Mutations in a nanobody designed against a Bacteroides disulfide reductase

The target is a TlpA family protein disulfide reductase from Bacteroides.

Target sequence: MKDTAGKEWGNAEVSGRPMVLNFWYTSCGPCIGEMPELNKWVELYPDVTYLATTFDSAAQIKKIVESRPFRFTQIADELFFFDTFHVSGMPVTILTDKKGIIRHIEEGTGMAKLRYMTDLLKRMVEE

Starting nanobody, numbered sequentially along the chain: EVQLQASGGGFVQPGGSLRLSCAASGSLSGFNAIGWFRQAPGKEREFVSAISTSRSGTSYYADSVKGRFTISRDNSKNTVYLQMNSLRAEDTATYYCAPAVIVGSLILQDYWGQGTQVTVSS

Here is the predicted structure of the unmutated complex.
Amino acid sequence: MKDTAGKEWGNAEVSGRPMVLNFWYTSCGPCIGEMPELNKWVELYPDVTYLATTFDSAAQIKKIVESRPFRFTQIADELFFFDTFHVSGMPVTILTDKKGIIRHIEEGTGMAKLRYMTDLLKRMVEE
Amino acid sequence: EVQLQASGGGFVQPGGSLRLSCAASGSLSGFNAIGWFRQAPGKEREFVSAISTSRSGTSYYADSVKGRFTISRDNSKNTVYLQMNSLRAEDTATYYCAPAVIVGSLILQDYWGQGTQVTVSS
């Protein structure tokens, strides 16, 4: 996968650090609504890889993030995940540990879900 | 909750073949693939192969095994196979199967249980 700045992101690029992989789209109200809380993670835990992926274009992302900060690395035009999953529960957030093992997959959002993921992210950073 | 059990390892001479089996039980909800991974002593875990759980069953391979290994799925037995041909000493490792998520060139794995040992030695 390439981010909007042209950097390639594969397993070698994410290895050795916890990762948060967020799946969203620009017309997803709940996705946008959680961004302030996700941005706090970037500030609190800078030694984590934060990737946001969407099927939307880089131009559509830019239009949203100019007024609604989203401090994750942006990956545009990603269709494979969205074609292979039943996408009824957006956003989707995947947390992986330093060894690259999936520790949690969250469908949807809300304060209880964000709290759970925040507690897990803290634990993964300290491991 | 999905449970995957790897089996079929053994000792084989260079150039030989083995077939590994990954028997699945439970649900793969939240995953779009089943993957094979391996770890040699003192080395990091390495991706080997994966097969999508979609009807198409798209197969993925690490460059080091392309042309030598073939992944397949038998839905009637809920089992994924890894056919390993033209084995080399560097293929010696413990092999694990695990649920996986494939996103572009990114292949993410769930926790895996016990593996099956493959030893390639003359």
């Amino acid at each position: 996968m390439k981010d909007t700045a042209g950097k390639e992101w594969g397993n070698a690029e994410v290895s050795g650090r916890p990762m948060v992989l967020n799946f969203w789209y620009t017309s997803c109200g709940p996705c946008i609504g959680e961004m302030p809380e996700l941005n706090k993670w970037v500030e609190l835990y800078p030694d984590v890889t934060y990737l946001a992926t969407t099927f939307d274009s880089a131009a559509q992302i830019k239009k949203i993030v100019e007024s609604r900060p989203f401090r994750f690395t942006q990956i545009a035009d990603e269709l494979f995940f969205f074609d292979t999953f039943h996408v009824s529960g957006m956003p989707v957030t995947i947390l992986t540990d330093k060894k690259g093992i999936i520790r949690h997959i969250e469908e949807g959002t809300g304060m209880a879900k964000l709290r759970y993921m925040t507690d897990l992210l803290k634990r993964m950073v300290e491991e | 909750e999905v449970q995957l059990q790897a089996s079929g390892g053994g000792f084989v001479q260079p150039g030989g073949s083995l077939r590994l089996s990954c028997a699945a039980s439970g649900s793969l909800s939240g995953f779009n693939a089943i993957g094979w991974f391996r770890q040699a002593p003192g080395k990091e875990r390495e991706f080997v192969s994966a097969i999508s759980t979609s009807r198409s069953g798209t197969s993925y391979y690490a460059d080091s095994v392309k042309g030598r290994f073939t992944i397949s799925r038998d839905n009637s037995k809920n089992t994924v196979y890894l056919q390993m041909n033209s084995l080399r000493a560097e293929d010696t490792a413990t092999y694990y199967c695990a649920p996986a998520v494939i996103v572009g060139s990114l292949i993410l794995q769930d926790y895996w249980g016990q593996g099956t040992q493959v030893t390639v030695s003359s």

All structures and binding changes here are computed, reflecting how a model judges each variant's predicted interface, and none is measured.

The first step, L106I in CDR3, is predicted to leave binding about the same. Leucine lies against the target's Met1, Gly10, Asn11, Val14 and Met19. Isoleucine trades Asn11 and Met19 for Trp9, and some contacts elsewhere shift, but a similarly sized aliphatic side chain seems to serve equally well. The starting design remains the current lead.

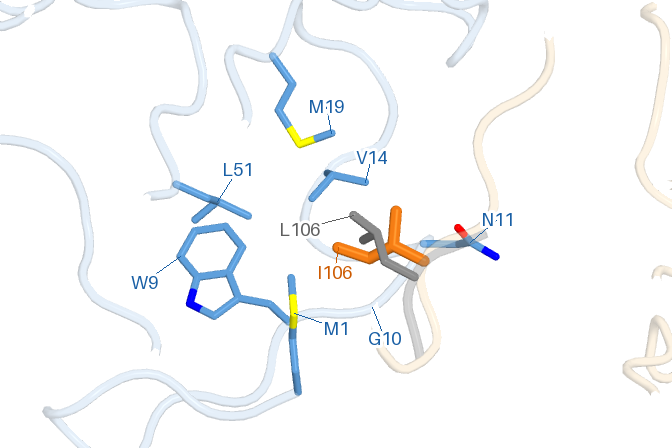
L106I near the target's Met1, Gly10 and Val14, with the old side chain gray, the new one orange and target residues blue. Throughout, dashed lines are the polar contacts of just the one model drawn; the text goes by what most predictions agree on, which may be fewer bonds.

With G30L in CDR1, the nanobody is predicted to bind better. Glycine only grazes the target's Phe85 and Ile105, whereas leucine rests against its Ile105 and Glu107. The new side chain probably covers nonpolar surface that glycine leaves exposed. This variant becomes the current lead.

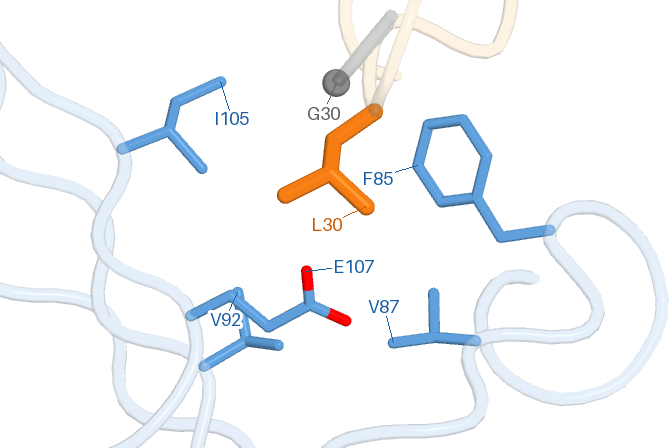
G30L with the target's Phe85, Ile105 and Glu107.

I34V, also in CDR1, makes no appreciable difference to predicted binding. Neither side chain keeps contact with the target. The nanobody's Tyr60 loses touch with the target's Phe80 at no evident cost, and the current lead stands.

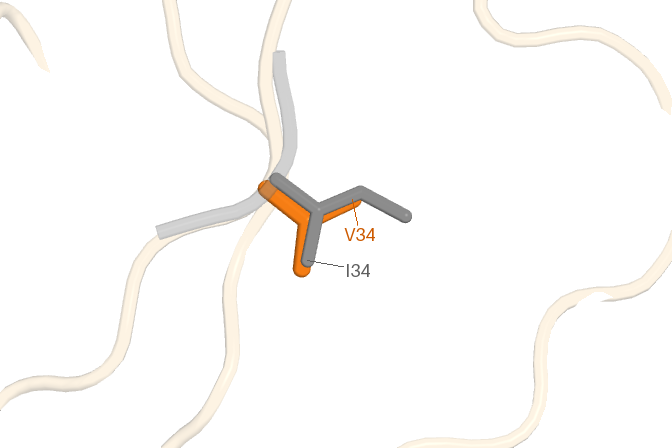
I34V, with no target residue close enough to draw.

The next step combines N32S in CDR1 with I102E in CDR3, and the variant is predicted to bind far more weakly. In the current lead, Asn32 hydrogen-bonds to the target's Thr84 and touches Phe85, while the nanobody's Ile102 leans on the target's Phe80. The variant has no reliable modelled placement, so its contacts are unknown. A charged glutamate could be costly against that aromatic ring, but the two effects cannot be separated. Both mutations are dropped.

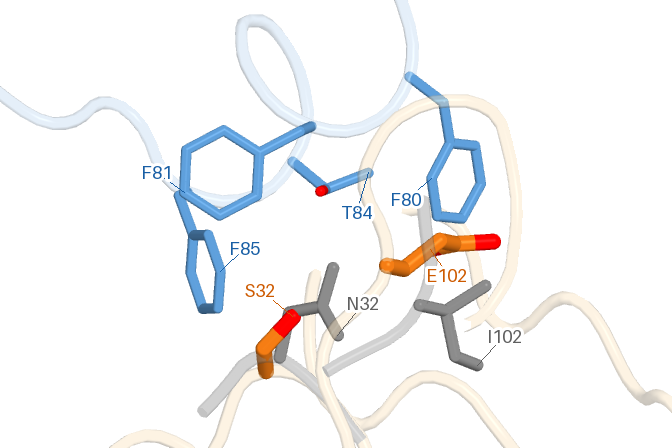
N32S and I102E, laid onto the earlier design's pose, with the target's Phe80, Phe81, Thr84 and Phe85.

L30F and S105N together are predicted to bind about as well as the current lead. Phe30 keeps the target's Ile105 and exchanges Glu107 for Phe85. In CDR3, Ser105 hydrogen-bonds to the target's Glu8 and to the backbone of Met1 and Trp9, and asparagine retains all but the Trp9 bond. Each position keeps its general chemistry, which may explain the tolerance. Neither mutation is kept.

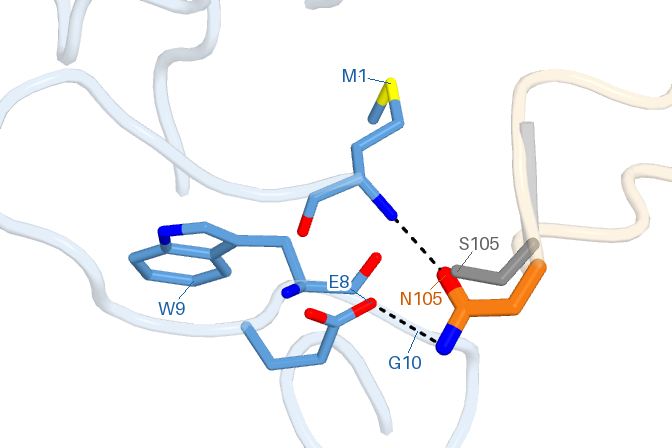
S105N with the target's Met1, Glu8 and Trp9.

L108Y in CDR3 is predicted to bind much worse. Leucine nestles among the target's Met19, Thr96 and Ile102. Tyrosine lies instead along the target's Gly100 and Ile101, with backbone hydrogen bonds nearby. The whole nanobody shifts, and its Phe31 and Val101 lose the target's Ile105 and Ile94, respectively. The ring appears too large for the leucine's site, so the current lead keeps Leu108.

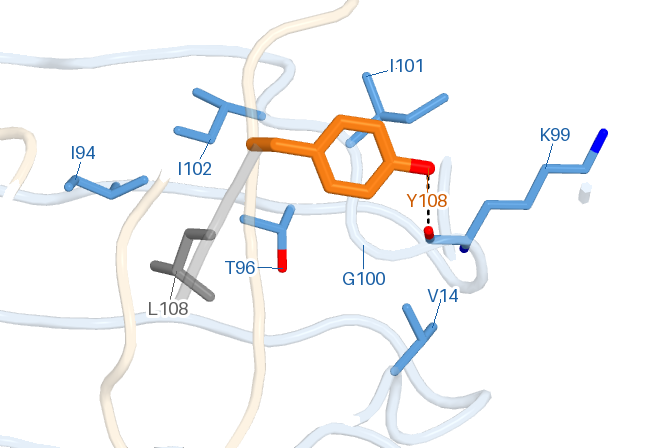
L108Y with the target's Thr96, Lys99, Gly100, Ile101 and Ile102.

After L106A, the nanobody is predicted to bind more weakly. Alanine reaches only the target's Gly10, giving up Met1, Asn11, Val14 and Met19, and the neighboring Ser105 loses its hydrogen bond to the Met1 backbone. A methyl group seems too small to fill a space that leucine or isoleucine can occupy. Leu106 stays.

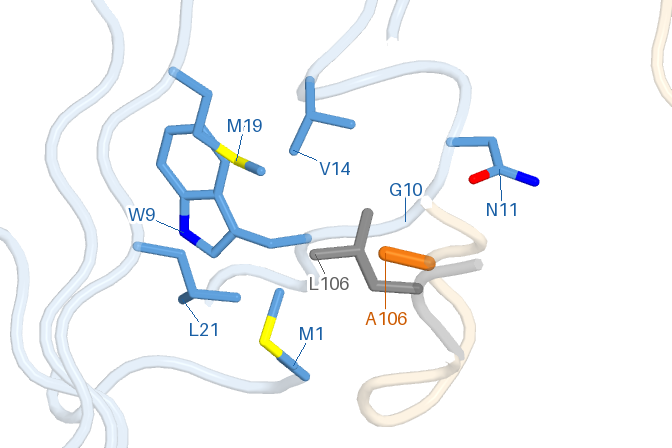
L106A with the target's Met1, Gly10, Asn11, Val14 and Met19.

S105T and Y111G, both in CDR3, give a variant that is predicted to bind more tightly. Threonine preserves serine's hydrogen bonds to the target's Glu8 and to the backbone of Met1 and Trp9. Tyr111 only brushes the target's Ile101 and Ile102, and glycine stays marginally near Ile101. These contacts do not explain the gain, and neither mutation can be credited alone. Both enter the current lead.

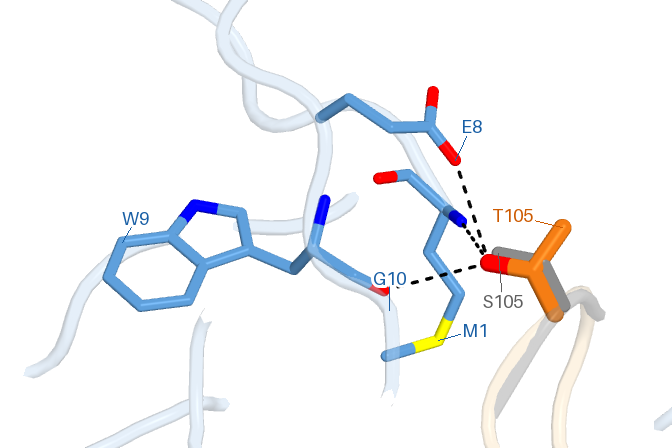
S105T with the target's Met1, Glu8 and Trp9.

The design carrying D110G in CDR3 is predicted to bind better. Aspartate and glycine alike make only glancing contact with the target's Ile101 and Ile102, and the nanobody's Thr105 actually loses its bond to Glu8. Removing a charge beside nonpolar residues may help, as may a more flexible loop, though the contacts establish neither. The mutation is carried forward.

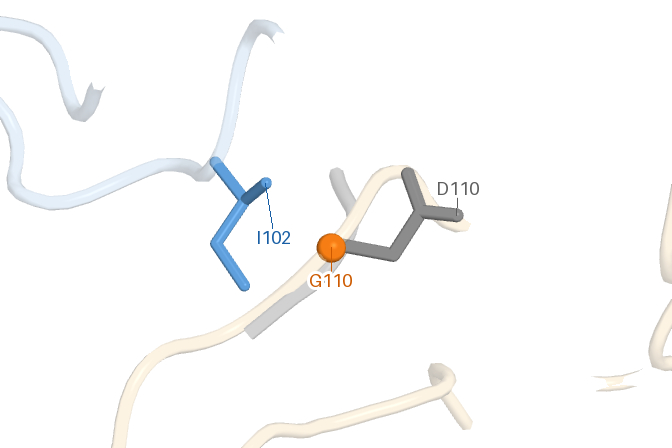
D110G with the target's Ile102.

L106Y is predicted to bind worse than the current lead. Tyrosine hydrogen-bonds to the backbone of the target's Met1 and Trp9, but gives up leucine's contacts with Asn11 and Val14. On either side, the nanobody's Thr105 loses its bond to the Met1 backbone and its Ile107 loses the backbone bond to Asn11. The bulky ring probably disturbs the loop more than its own bonds repay, and it is not adopted.

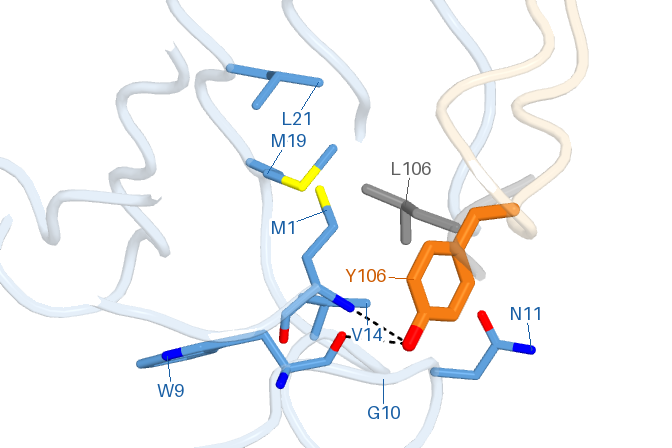
L106Y with the target's Met1, Trp9, Asn11 and Val14.

Pairing S29G in CDR1 with R55G in CDR2 leaves predicted binding essentially unchanged. Neither position has lasting contact with the target before or after, which probably explains why losing even a charged arginine matters little. The current lead is retained.

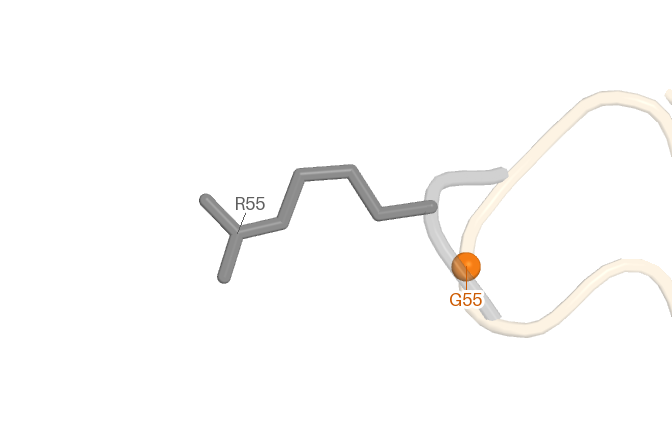
R55G, with no target residue near enough to show.

S52T in CDR2 is predicted to bind about equally well. Serine and threonine both stay clear of the target. The bond from the nanobody's Thr105 to the target's Glu8 returns without evident benefit, suggesting that it contributes little. Ser52 remains.

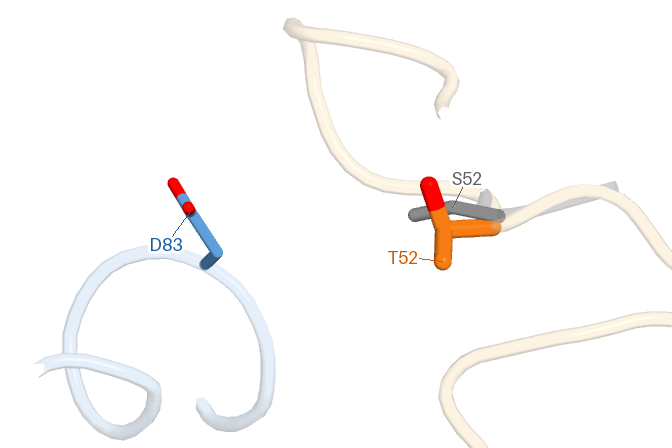
S52T with the target's Asp83.

For L108I, the prediction is again one of similar binding. Isoleucine keeps leucine's contacts with the target's Met19 and Ile102, while losing Thr96. Unlike tyrosine, it has leucine's volume and nonpolar character, which appear to matter more here than the branching. The current lead is unchanged.

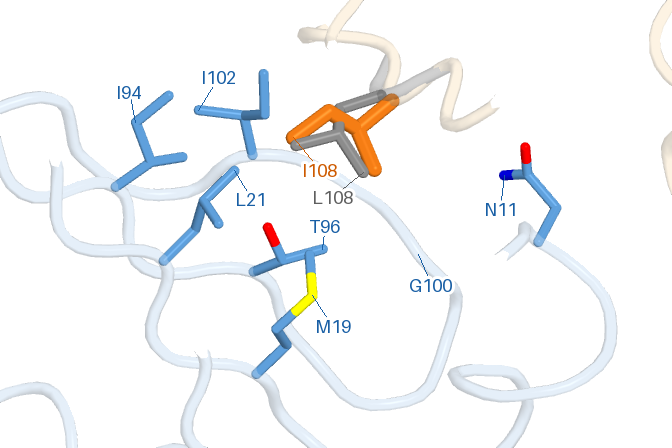
L108I with the target's Met19, Thr96 and Ile102.

Combining L30G with V103L in CDR3 yields a design predicted to bind more weakly. Glycine surrenders leucine's hold on the target's Phe85, Ile105 and Glu107. Leu103 keeps valine's contact with the target's Phe23 but trades Met1 for Phe80, and the nanobody's Thr105 loses its Met1 hydrogen bond. The earlier gain from G30L makes the reversal a likely contributor, leaving the effect of V103L uncertain. Neither is kept.

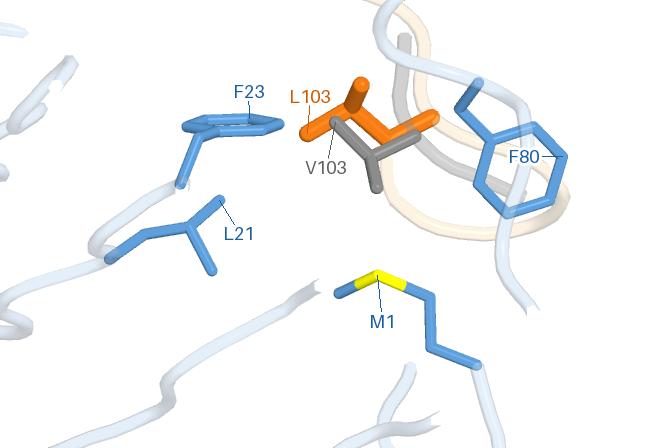
V103L with the target's Met1, Phe23 and Phe80.

N32T has no clear effect on predicted binding. In the current lead, Asn32 touches the target's Thr84 without a hydrogen bond, and threonine keeps that contact while adding Phe85. Either small polar residue seems acceptable, and asparagine stays.

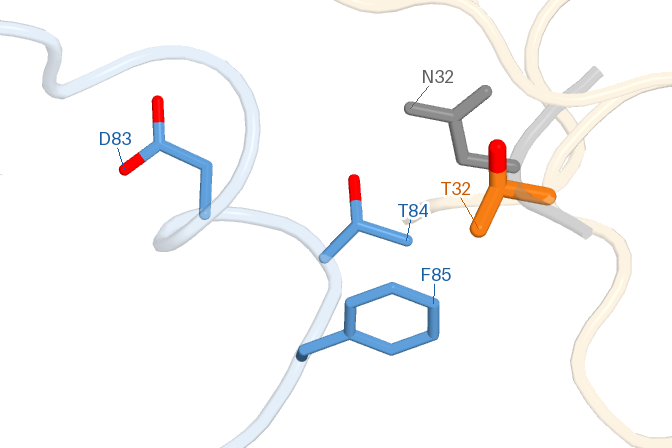
N32T with the target's Thr84 and Phe85.

With V101L in CDR3, the nanobody is predicted to bind worse. Valine sits against the target's Ile94 and Ile102, and leucine keeps both while also reaching Phe85. The contacts alone do not account for the loss, though the longer side chain may crowd an already snug site. Valine is retained.

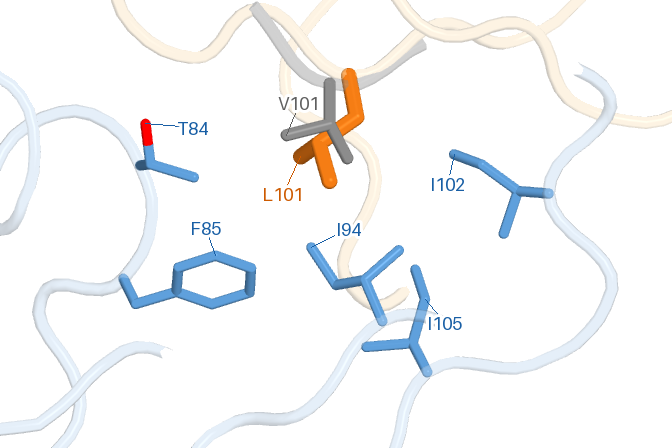
V101L with the target's Phe85, Ile94 and Ile102.

S52A is predicted to bind much as the current lead does. Like serine and threonine, alanine makes no persistent contact with the target, so the hydroxyl seems unimportant for recognition. The mutation is not carried forward.

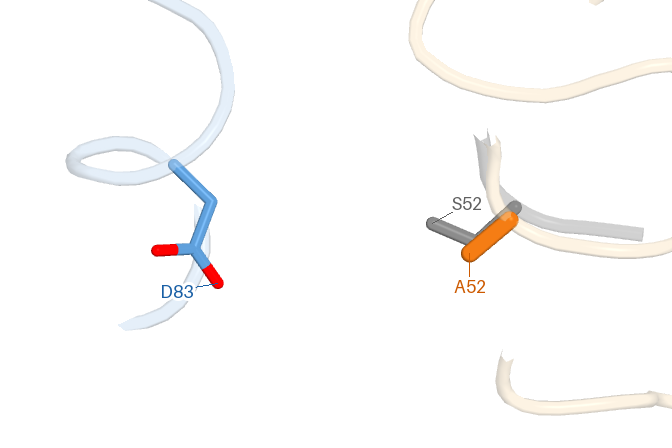
S52A with the target's Asp83.

F31L in CDR1, together with L106F, is predicted to bind more weakly. Phe31 rests against the target's Ile102 and Ile105, whereas leucine falls out of contact, and the adjacent Leu30 loses the target's Phe85 and Ile105. Phe106 keeps leucine's partners and adds the target's Trp9, Met19 and Leu51. The loss may come from the loosened CDR1, from bulk at position 106, or from both. The current lead stands.

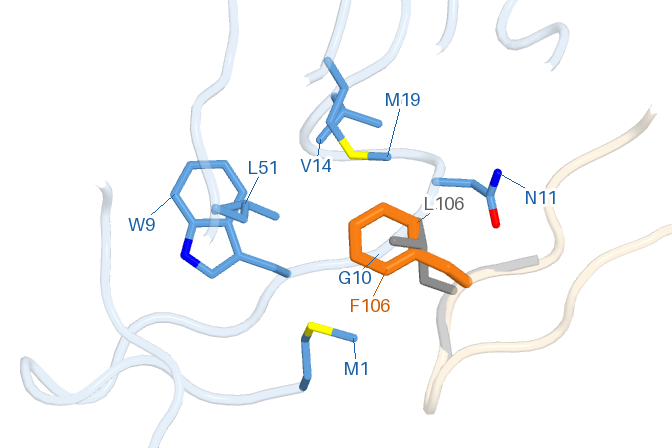
L106F with the target's Met1, Trp9, Met19 and Leu51.

The best design overall carries G30L, S105T, D110G and Y111G. It is predicted to bind far better than the starting nanobody, with a confidently modelled interface.

Final sequence: EVQLQASGGGFVQPGGSLRLSCAASGSLSLFNAIGWFRQAPGKEREFVSAISTSRSGTSYYADSVKGRFTISRDNSKNTVYLQMNSLRAEDTATYYCAPAVIVGTLILQGGWGQGTQVTVSS

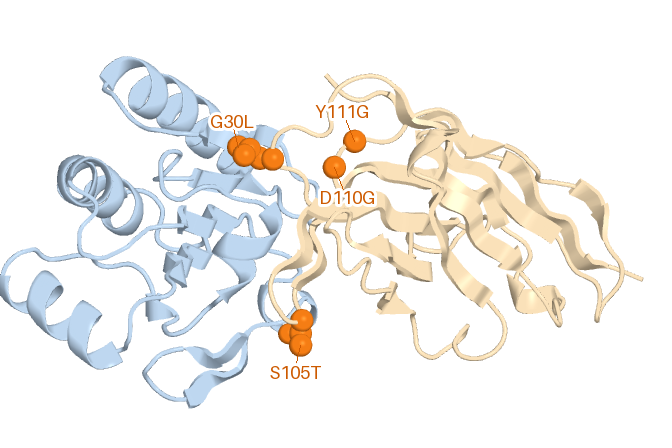
The final complex, with the target pale blue, the nanobody pale orange and side chains that differ from the start as orange spheres.

Against this target, the predictions favor a largely nonpolar CDR3 with closely fitted side chains. Valine suits nanobody position 101, against the target's Ile94 and Ile102, and Val103 meets the target's Met1 and Phe23. Leucine or isoleucine suits position 106, beside the target's Met1, Gly10 and Val14, and position 108, beside its Met19 and Ile102. In CDR1, they favor a sizeable hydrophobic residue at position 30, which joins Phe31 in covering the target's Ile105.

Hydrogen bonds to the target's main chain accompany this packing, from a small polar side chain at position 105 to Met1 and from the backbone of Gln109 to the target's Ile102. The backbone of Ile107 also bonds to the target's Asn11. Glycine is favored over aspartate at position 110, while Gly111 is supported only in combination with Thr105.

The predictions argue against tyrosine at nanobody positions 106 and 108, alanine at 106, leucine at 101 and glycine at 30. Glutamate at 102 and leucine at 31 are suspect, although each is tested only in a pair. Extra contacts or hydrogen bonds do not by themselves improve predicted binding when the side chain is a poor size for its site.